# Designing a minibinder against fructose-2,6-bisphosphatase

The target is fructose-2,6-bisphosphatase from Leptolyngbyaceae.

Target sequence: MVCSFARSITLIRHGPPVVSLSQRVPGNQFRRFVERYDAARIAQRALPPLAVQQVVAEANVVFASNRPRAMHTAELLGVRMPPVVNSEFREIEFPVDFPSQLRFSALTWSAIALLLWRMGYTSRSESLALSRARAKAAADLLEGQSRNAESVVLVAHGGINRLIAKELRKRGWRGRRLPRSQHWGCTTYCR

Starting binder: MTPEEKRDFEIDMGGLDLARAIARAYYDARRAALRAASGASDDDFDDLSEEQRETEDDLDDFADQLRRINRAREELYKYYASLQ

Predicted complex (target, then binder):
């Protein structure tokens, strides 16, 4: 959706990190893997899509999650000014403690963890209620900025972007019910 | 793929398939709950509407989980195909 004469908030998921989700790990090492993933930047030869670079080039303000993969993504997309970095935009803190020697790819462990998080398993992780509250705070930051800027961009993560999008739509912003969640996925909300 | 890589792939797919089955079962149960609520008495309309809205939110959330699992399967297929 293109917002010709309306305010826009665009949500972007970061590009592919150098730490691969295809790596297999035992459940009892998944926390350590997530720590490495959270510290990782974008893969050296990742090529940001031109259409997403144009969205960023036209943005009045760019926000980013405080994770290296999000900040590096903003850099690769060609931000003209340093993005406004805030930890409210970090990914959902899903369960990472699996007392198991079973080996799955990190991709599979992440899918299991997000399902458990959705089902209410939140021991030592962010609850669904807290994640929704954080998404509301994130939406407040983006919407507050949109009062004085025609186009606002956020570079963040698939999970948190979904919650932010749901909050924006509740506030009257029009756009996809589910933001595009692939790497570089770009979804625009208009009001 | 080596025989070990094939076994690892099948184990991973099994894990994703189990997660998908659980998510689909929960989605079906929540959808059935929504249908039951839509046939409830008008006397509790406001209460049923709030419960219906929460159930619709849950359905949307689990639909997203199903999409994430399907994308994870696709990514895993691509990774293992690249090992040829």
């Amino acid at each position: 959706m293109v917002c010709s004469f309306a305010r826009s908030i665009t949500l972007i998921r970061h590009g592919p990190p150098v730490v691969s989700l295809s790596q297999r790990v035992p459940g009892n090492q998944f926390r350590r893997f997530v720590e490495r993933y959270d510290a990782a930047r974008i893969a050296q030869r990742a090529l940001p899509p031109l259409a997403v670079q144009q969205v960023v080039a036209e943005a009045n303000v760019v926000f980013a999650s405080n994770r290296p993969r999000a900040m590096h993504t903003a850099e690769l997309l060609g931000v003209r000014m340093p993005p406004v970095v805030n930890s409210e935009f970090r990914e959902i803190e899903f369960p990472v403690d699996f007392p198991s020697q079973l080996r799955f790819s990190a991709l599979t462990w992440s899918a299991i963890a997000l399902l458990l998080w959705r089902m209410g398993y939140t021991s030592r992780s962010e609850s669904l209620a807290l994640s929704r509250a954080r998404a509301k705070a994130a939406a407040d930051l983006l919407e507050g900025q949109s009062r004085n800027a025609e186009s606002v961009v956020l570079v963040a993560h698939g999970g948190i972007n979904r919650l932010i999008a749901k909050e924006l739509r509740k506030r009257g912003w029009r756009g996809r019910r589910l933001p595009r969640s692939q790497h570089w996925g770009c979804t625009t909300y208009c009001r | 793929m080596t025989p070990e890589e094939k076994r690892d792939f099948e184990i991973d797919m099994g894990g994703l398939d189990l997660a998908r089955a659980i998510a689909r079962a929960y989605y079906d149960a929540r959808r059935a709950a929504l249908r039951a609520a839509s046939g409830a008495s008008d006397d509790d309309f406001d209460d049923l509407s709030e419960e219906q809205r929460e159930t619709e939110d849950d359905l949307d959330d689990f639909a997203d989980q199903l999409r994430r699992i399907n994308r994870a399967r696709e990514e895993l297929y691509k990774y293992y195909a690249s090992l040829q």

All structures and binding effects here are model predictions, not experimental findings.

## Round 1: D60→E

The binder's D60, on helix 2, forms a salt bridge with target R177 and a backbone hydrogen bond to target R162. Against the running best, D60→E likely ties on binding. Glutamate keeps the bridge but loses the hydrogen bond, so the extra reach seems to offer little. Aspartate stays.

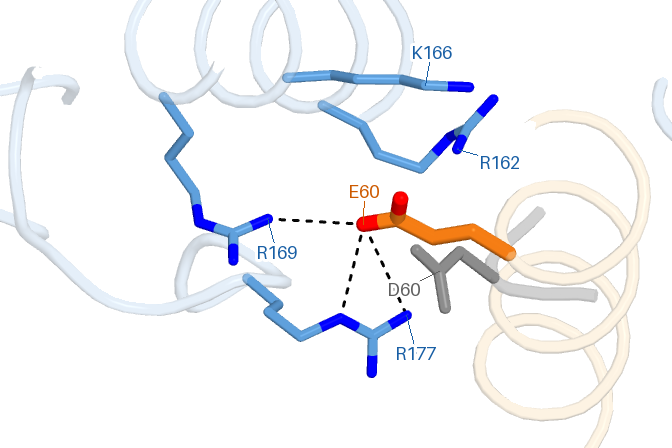
D60→E near target R162, K166, R169 and R177, with the old side chain gray, the new one orange and target residues blue. These views use one predicted model apiece and draw its polar contacts as dashes; some don't hold up in repeat predictions, and the text doesn't count them.

## Round 2: L76→A

The binder's L76, on helix 2, only grazes target S105, L107 and T108. Modelled in complex, the L76→A variant is seemingly a far weaker binder, and is dropped. Alanine makes no lasting contact. Such light contacts hardly explain the loss; leucine may also brace the binder's own helices.

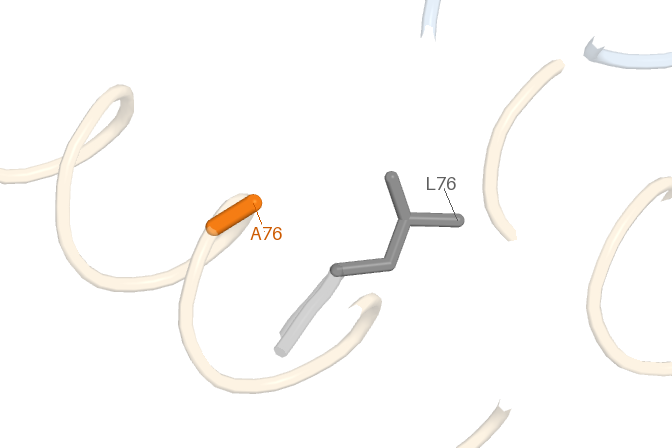
L76→A, with the old binder superimposed on the new pose and no target residue near enough to draw.

## Round 3: R67→K

The binder's R67, on helix 2, brushes target L178. With R67→K installed, the design is predicted to be an equivalent binder. Lysine rests against L178 but puts its positive charge near target R177, so gain and penalty may cancel. The running best stands.

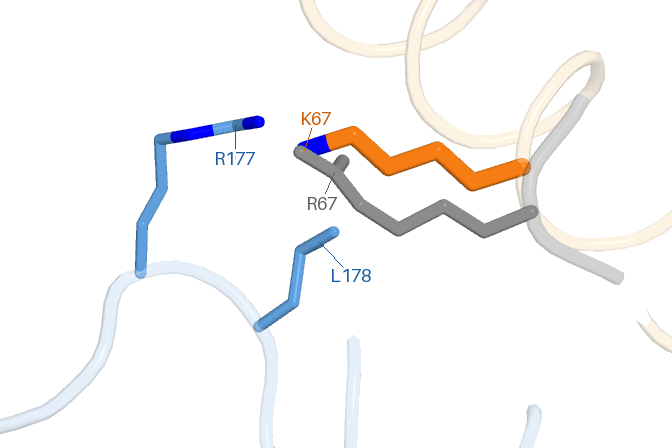
R67→K beside target R177 and L178.

## Round 4: R67→M

This swap removes the charge from the same binder arginine at the edge of target L178. Predicted affinity is neither gained nor lost to any real degree. Methionine also lies against L178. With charged and neutral chains faring alike, this position probably contributes little, and arginine remains.

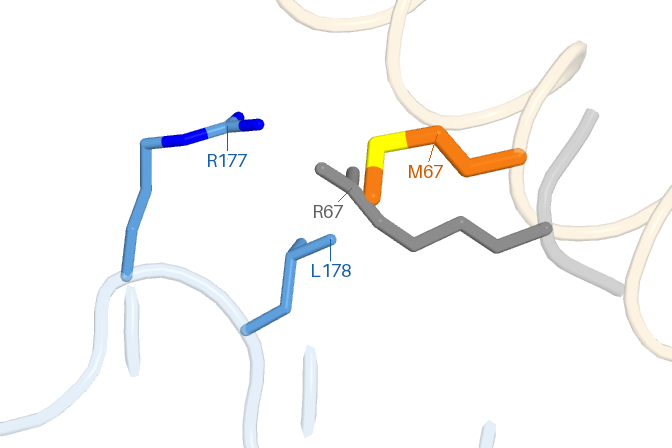
R67→M beside target R177 and L178.

## Round 5: A19→I

The binder's A19, on helix 1, sits just within reach of target L115. A19→I is expected to weaken the complex, and is set aside. Isoleucine meets target I112 and L115, but binder I22 loses L115 and several salt bridges rearrange. The branched chain may crowd an already close fit.

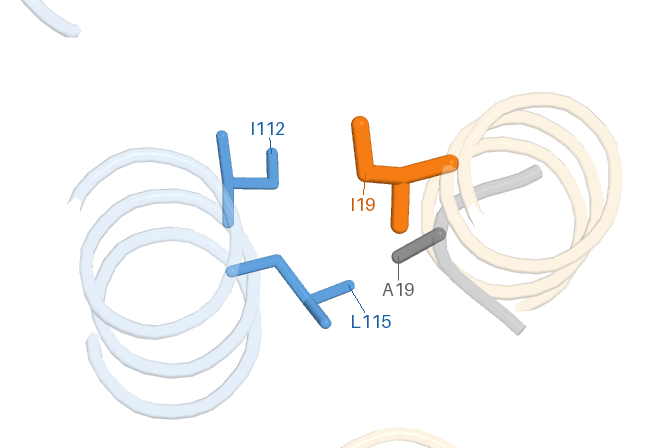
A19→I beside target I112 and L115.

## Round 6: D61→A

The binder's D61, on helix 2, forms salt bridges with target R118, R132, R162 and K166. Calculations indicate that D61→A is about neutral toward complex formation. Alanine retains only a contact with R118. Exposed bridges between flexible side chains may be worth less than they look, since water competes for both partners. D61 is kept.

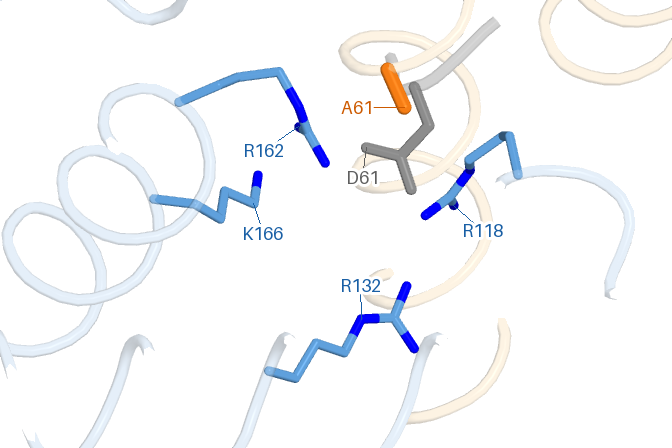
D61→A among target R118, R132, R162 and K166.

## Round 7: L76→H

Binder L76, in light contact with target S105, L107 and T108, now becomes a polar ring. Against the running best, L76→H likely loses on binding by a wide margin, despite a new hydrogen bond to S105. Together with the alanine result, this suggests the site needs both leucine's bulk and its nonpolar character. Leucine stays.

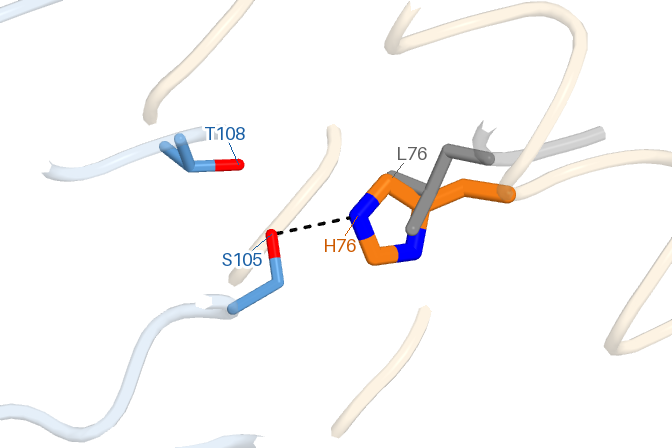
L76→H beside target S105 and T108.

## Round 8: R71→T

The binder's R71, on helix 2, hydrogen-bonds to target S181. In the model, the R71→T variant is seemingly no different as a binder. Threonine has no persistent target contact, which suggests that this bond to a loop adds little. The swap is not carried forward.

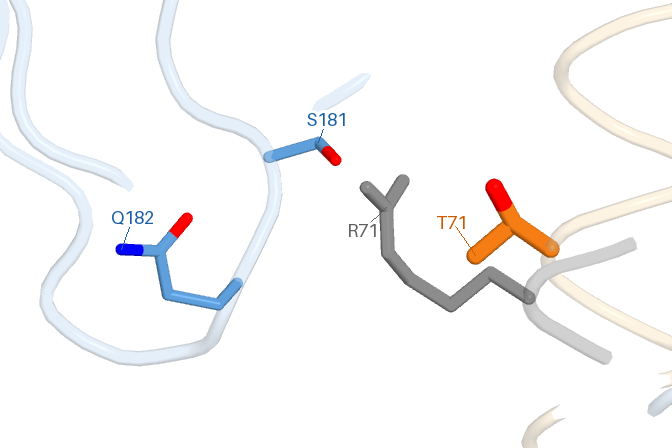
R71→T near target S181 and Q182.

## Round 9: D12→N

The binder's D12, on helix 1, forms a salt bridge with target R24, lies against F104, and hydrogen-bonds to S105, including its backbone, and to T108. With D12→N installed, the design is predicted to be a far inferior binder, and is discarded. The model cannot place it reliably on the target. Asparagine has nearly the same shape but is neutral and trades an acceptor oxygen for a donor group, so the carboxylate itself appears essential.

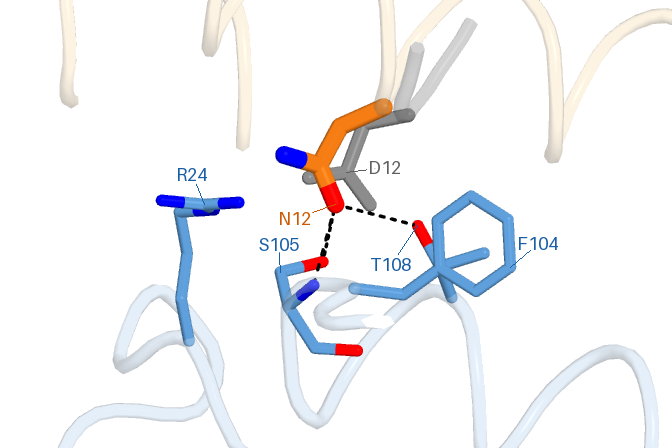
D12→N with target R24, F104, S105 and T108.

## Round 10: R68→D

The binder's R68, on helix 2, leans against target L114. As a result of R68→D, predicted affinity is gained, and this design becomes the running best.

Aspartate forms a salt bridge with target R162, which R68 approached in several earlier variants, so the reversal probably turns repulsion into attraction. Neighboring pairs shift too. Binder D57 bridges to target K166, D64 replaces D60 at target R177, D61 releases target R162, and Q65 hydrogen-bonds to target R118.

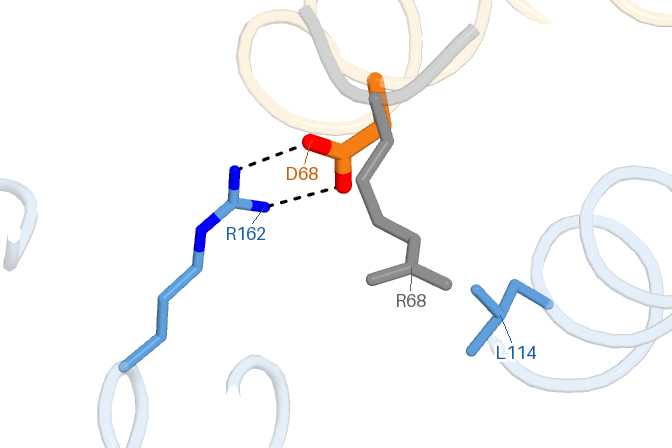
R68→D with target L114 and R162.

## Round 11: A23→I

On the design carrying D68, the binder's A23 in helix 1 skims target L115. A23→I is expected to weaken the complex, and is left behind. Isoleucine presses against L115, but binder Q65 loses target A111 and L114, and binder D57 loses its bridge to target K166. As at position 19, added bulk may nudge helix 2 out of place.

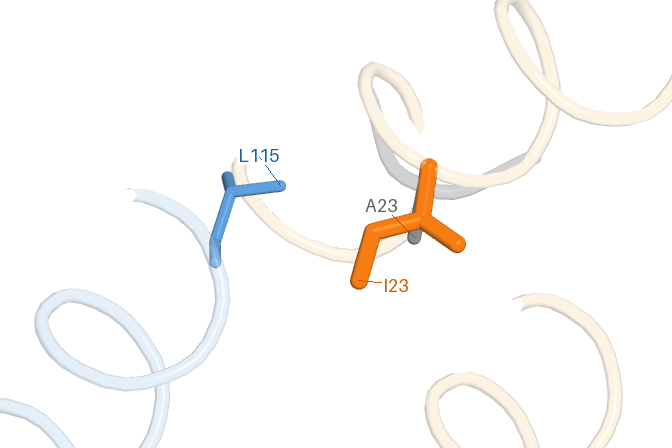
A23→I beside target L115.

## Round 12: Q65→S

The binder's Q65, on helix 2, lies along target L114, L115 and R118, hydrogen-bonding to R118 and the backbone of A111. Calculations indicate that Q65→S favors complex formation, so it joins D68 in the running best.

Serine keeps only the hydrogen bond to R118. Binder A23 and I69 now settle against target L115, while binder I22 leaves it and binder A72 leaves target L107. The shorter chain plausibly lets the helices seat more comfortably while preserving a useful polar contact.

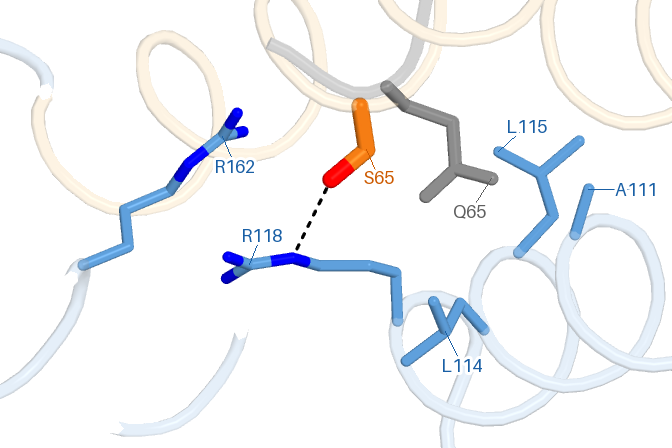
Q65→S among target A111, L114, L115, R118 and R162.

## Round 13: I11→T

The binder's I11, on helix 1, rests on target F104. Against the running best, I11→T likely ties on binding. Threonine is similarly branched and still reaches the ring, so a smaller, partly polar chain seems sufficient. Isoleucine is retained.

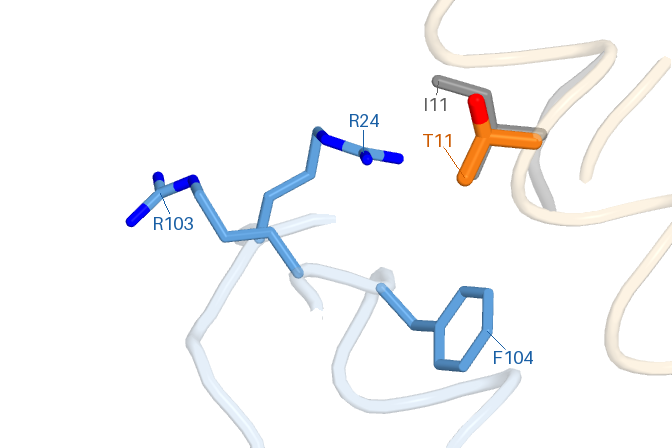
I11→T near target R24, R103 and F104.

## Round 14: D12→I

Binder D12 still pairs with target R24, touches F104 and hydrogen-bonds to S105 and T108. The modelled D12→I variant is seemingly a far weaker binder, and is dropped. Again no dependable binding pose emerges. Isoleucine can supply neither charge nor side-chain hydrogen bonds, reinforcing the inference that the carboxylate anchors helix 1.

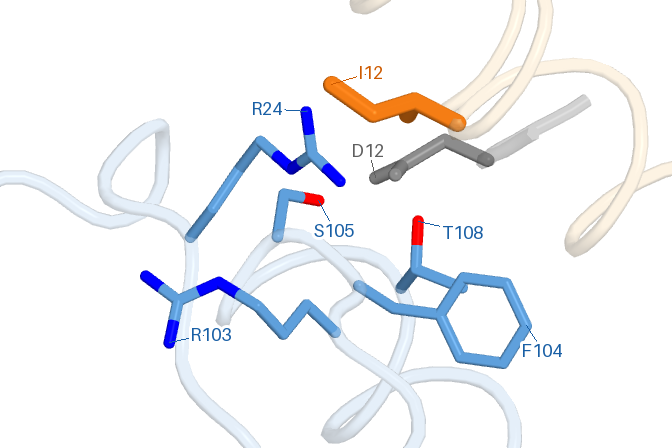
D12→I with target R24, R103, F104, S105 and T108.

## Round 15: R20→K

The binder's R20, on helix 1, makes only glancing contact with target L115. With R20→K installed, the design is predicted to be an equivalent binder. Lysine's contact is just as faint, as might be expected of a conservative swap at the periphery. Arginine stays.

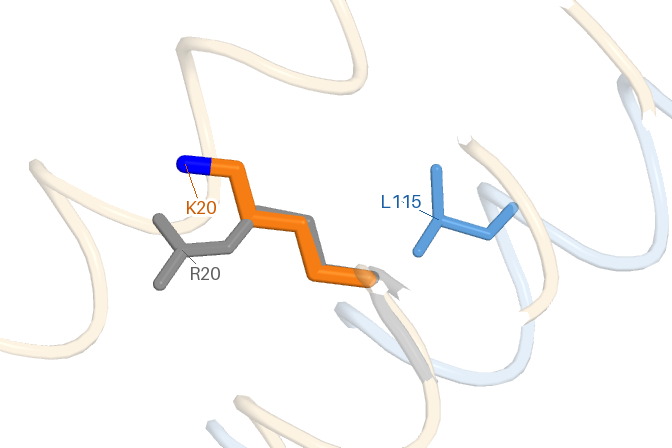
R20→K near target L115.

## Round 16: Y26→F

The binder's Y26, on helix 1, sits against target M119. As a result of Y26→F, predicted affinity is essentially neither gained nor lost. Phenylalanine keeps the contact, suggesting that the hydroxyl is dispensable. Binder D57 and D58 lose their salt bridges while D60 gains one to target K166, with little net effect. The running best holds.

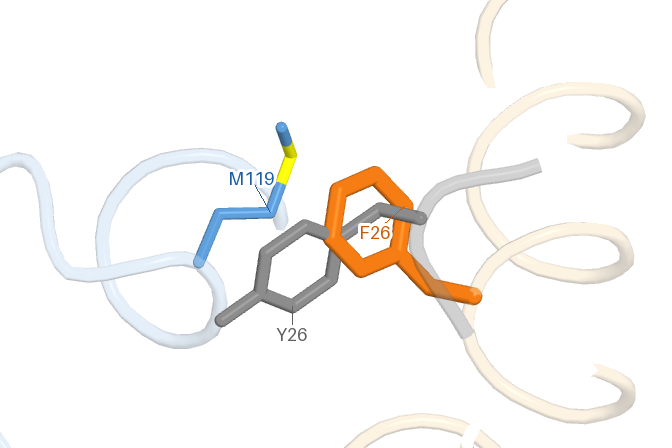
Y26→F beside target M119.

## The resulting design

The best design overall carries Q65→S + R68→D. It is predicted to bind far better than the starting design, and its interface is modelled with confidence.

Final binder: MTPEEKRDFEIDMGGLDLARAIARAYYDARRAALRAASGASDDDFDDLSEEQRETEDDLDDFADSLRDINRAREELYKYYASLQ

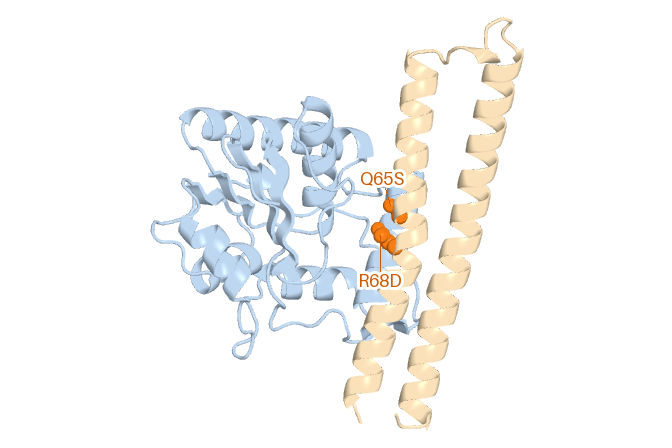
The whole final complex, with the target pale blue, the binder pale orange and the side chains changed by Q65→S + R68→D as orange spheres.

## What this target wants from a binder

The predictions favor aspartate at binder position 12, where it engages target R24, S105 and T108, and leucine at position 76, beside target L107. Every replacement tried at either position is computed to cost heavily, even though L76 looks peripheral at the start.

Along helix 2, they favor negative charge facing the target's basic patch, particularly aspartate in place of arginine at 68, opposite target R162. Binder D57, D58, D61 and D64 pair with the surrounding basic residues, but these bridges change partners readily, and removing the D61 charge from the starting design makes little predicted difference.

Around target L115, small side chains fare best: alanine at binder positions 19 and 23, and serine at 65, which also hydrogen-bonds to target R118. Binder positions 11, 20, 26, 60, 67 and 71 tolerate the swaps tried.

The predictions argue against losing the D12 carboxylate, making position 76 small or polar, keeping arginine at 68, or fitting isoleucine into 19 or 23. An added contact alone is a poor guide to whether modelled binding improves.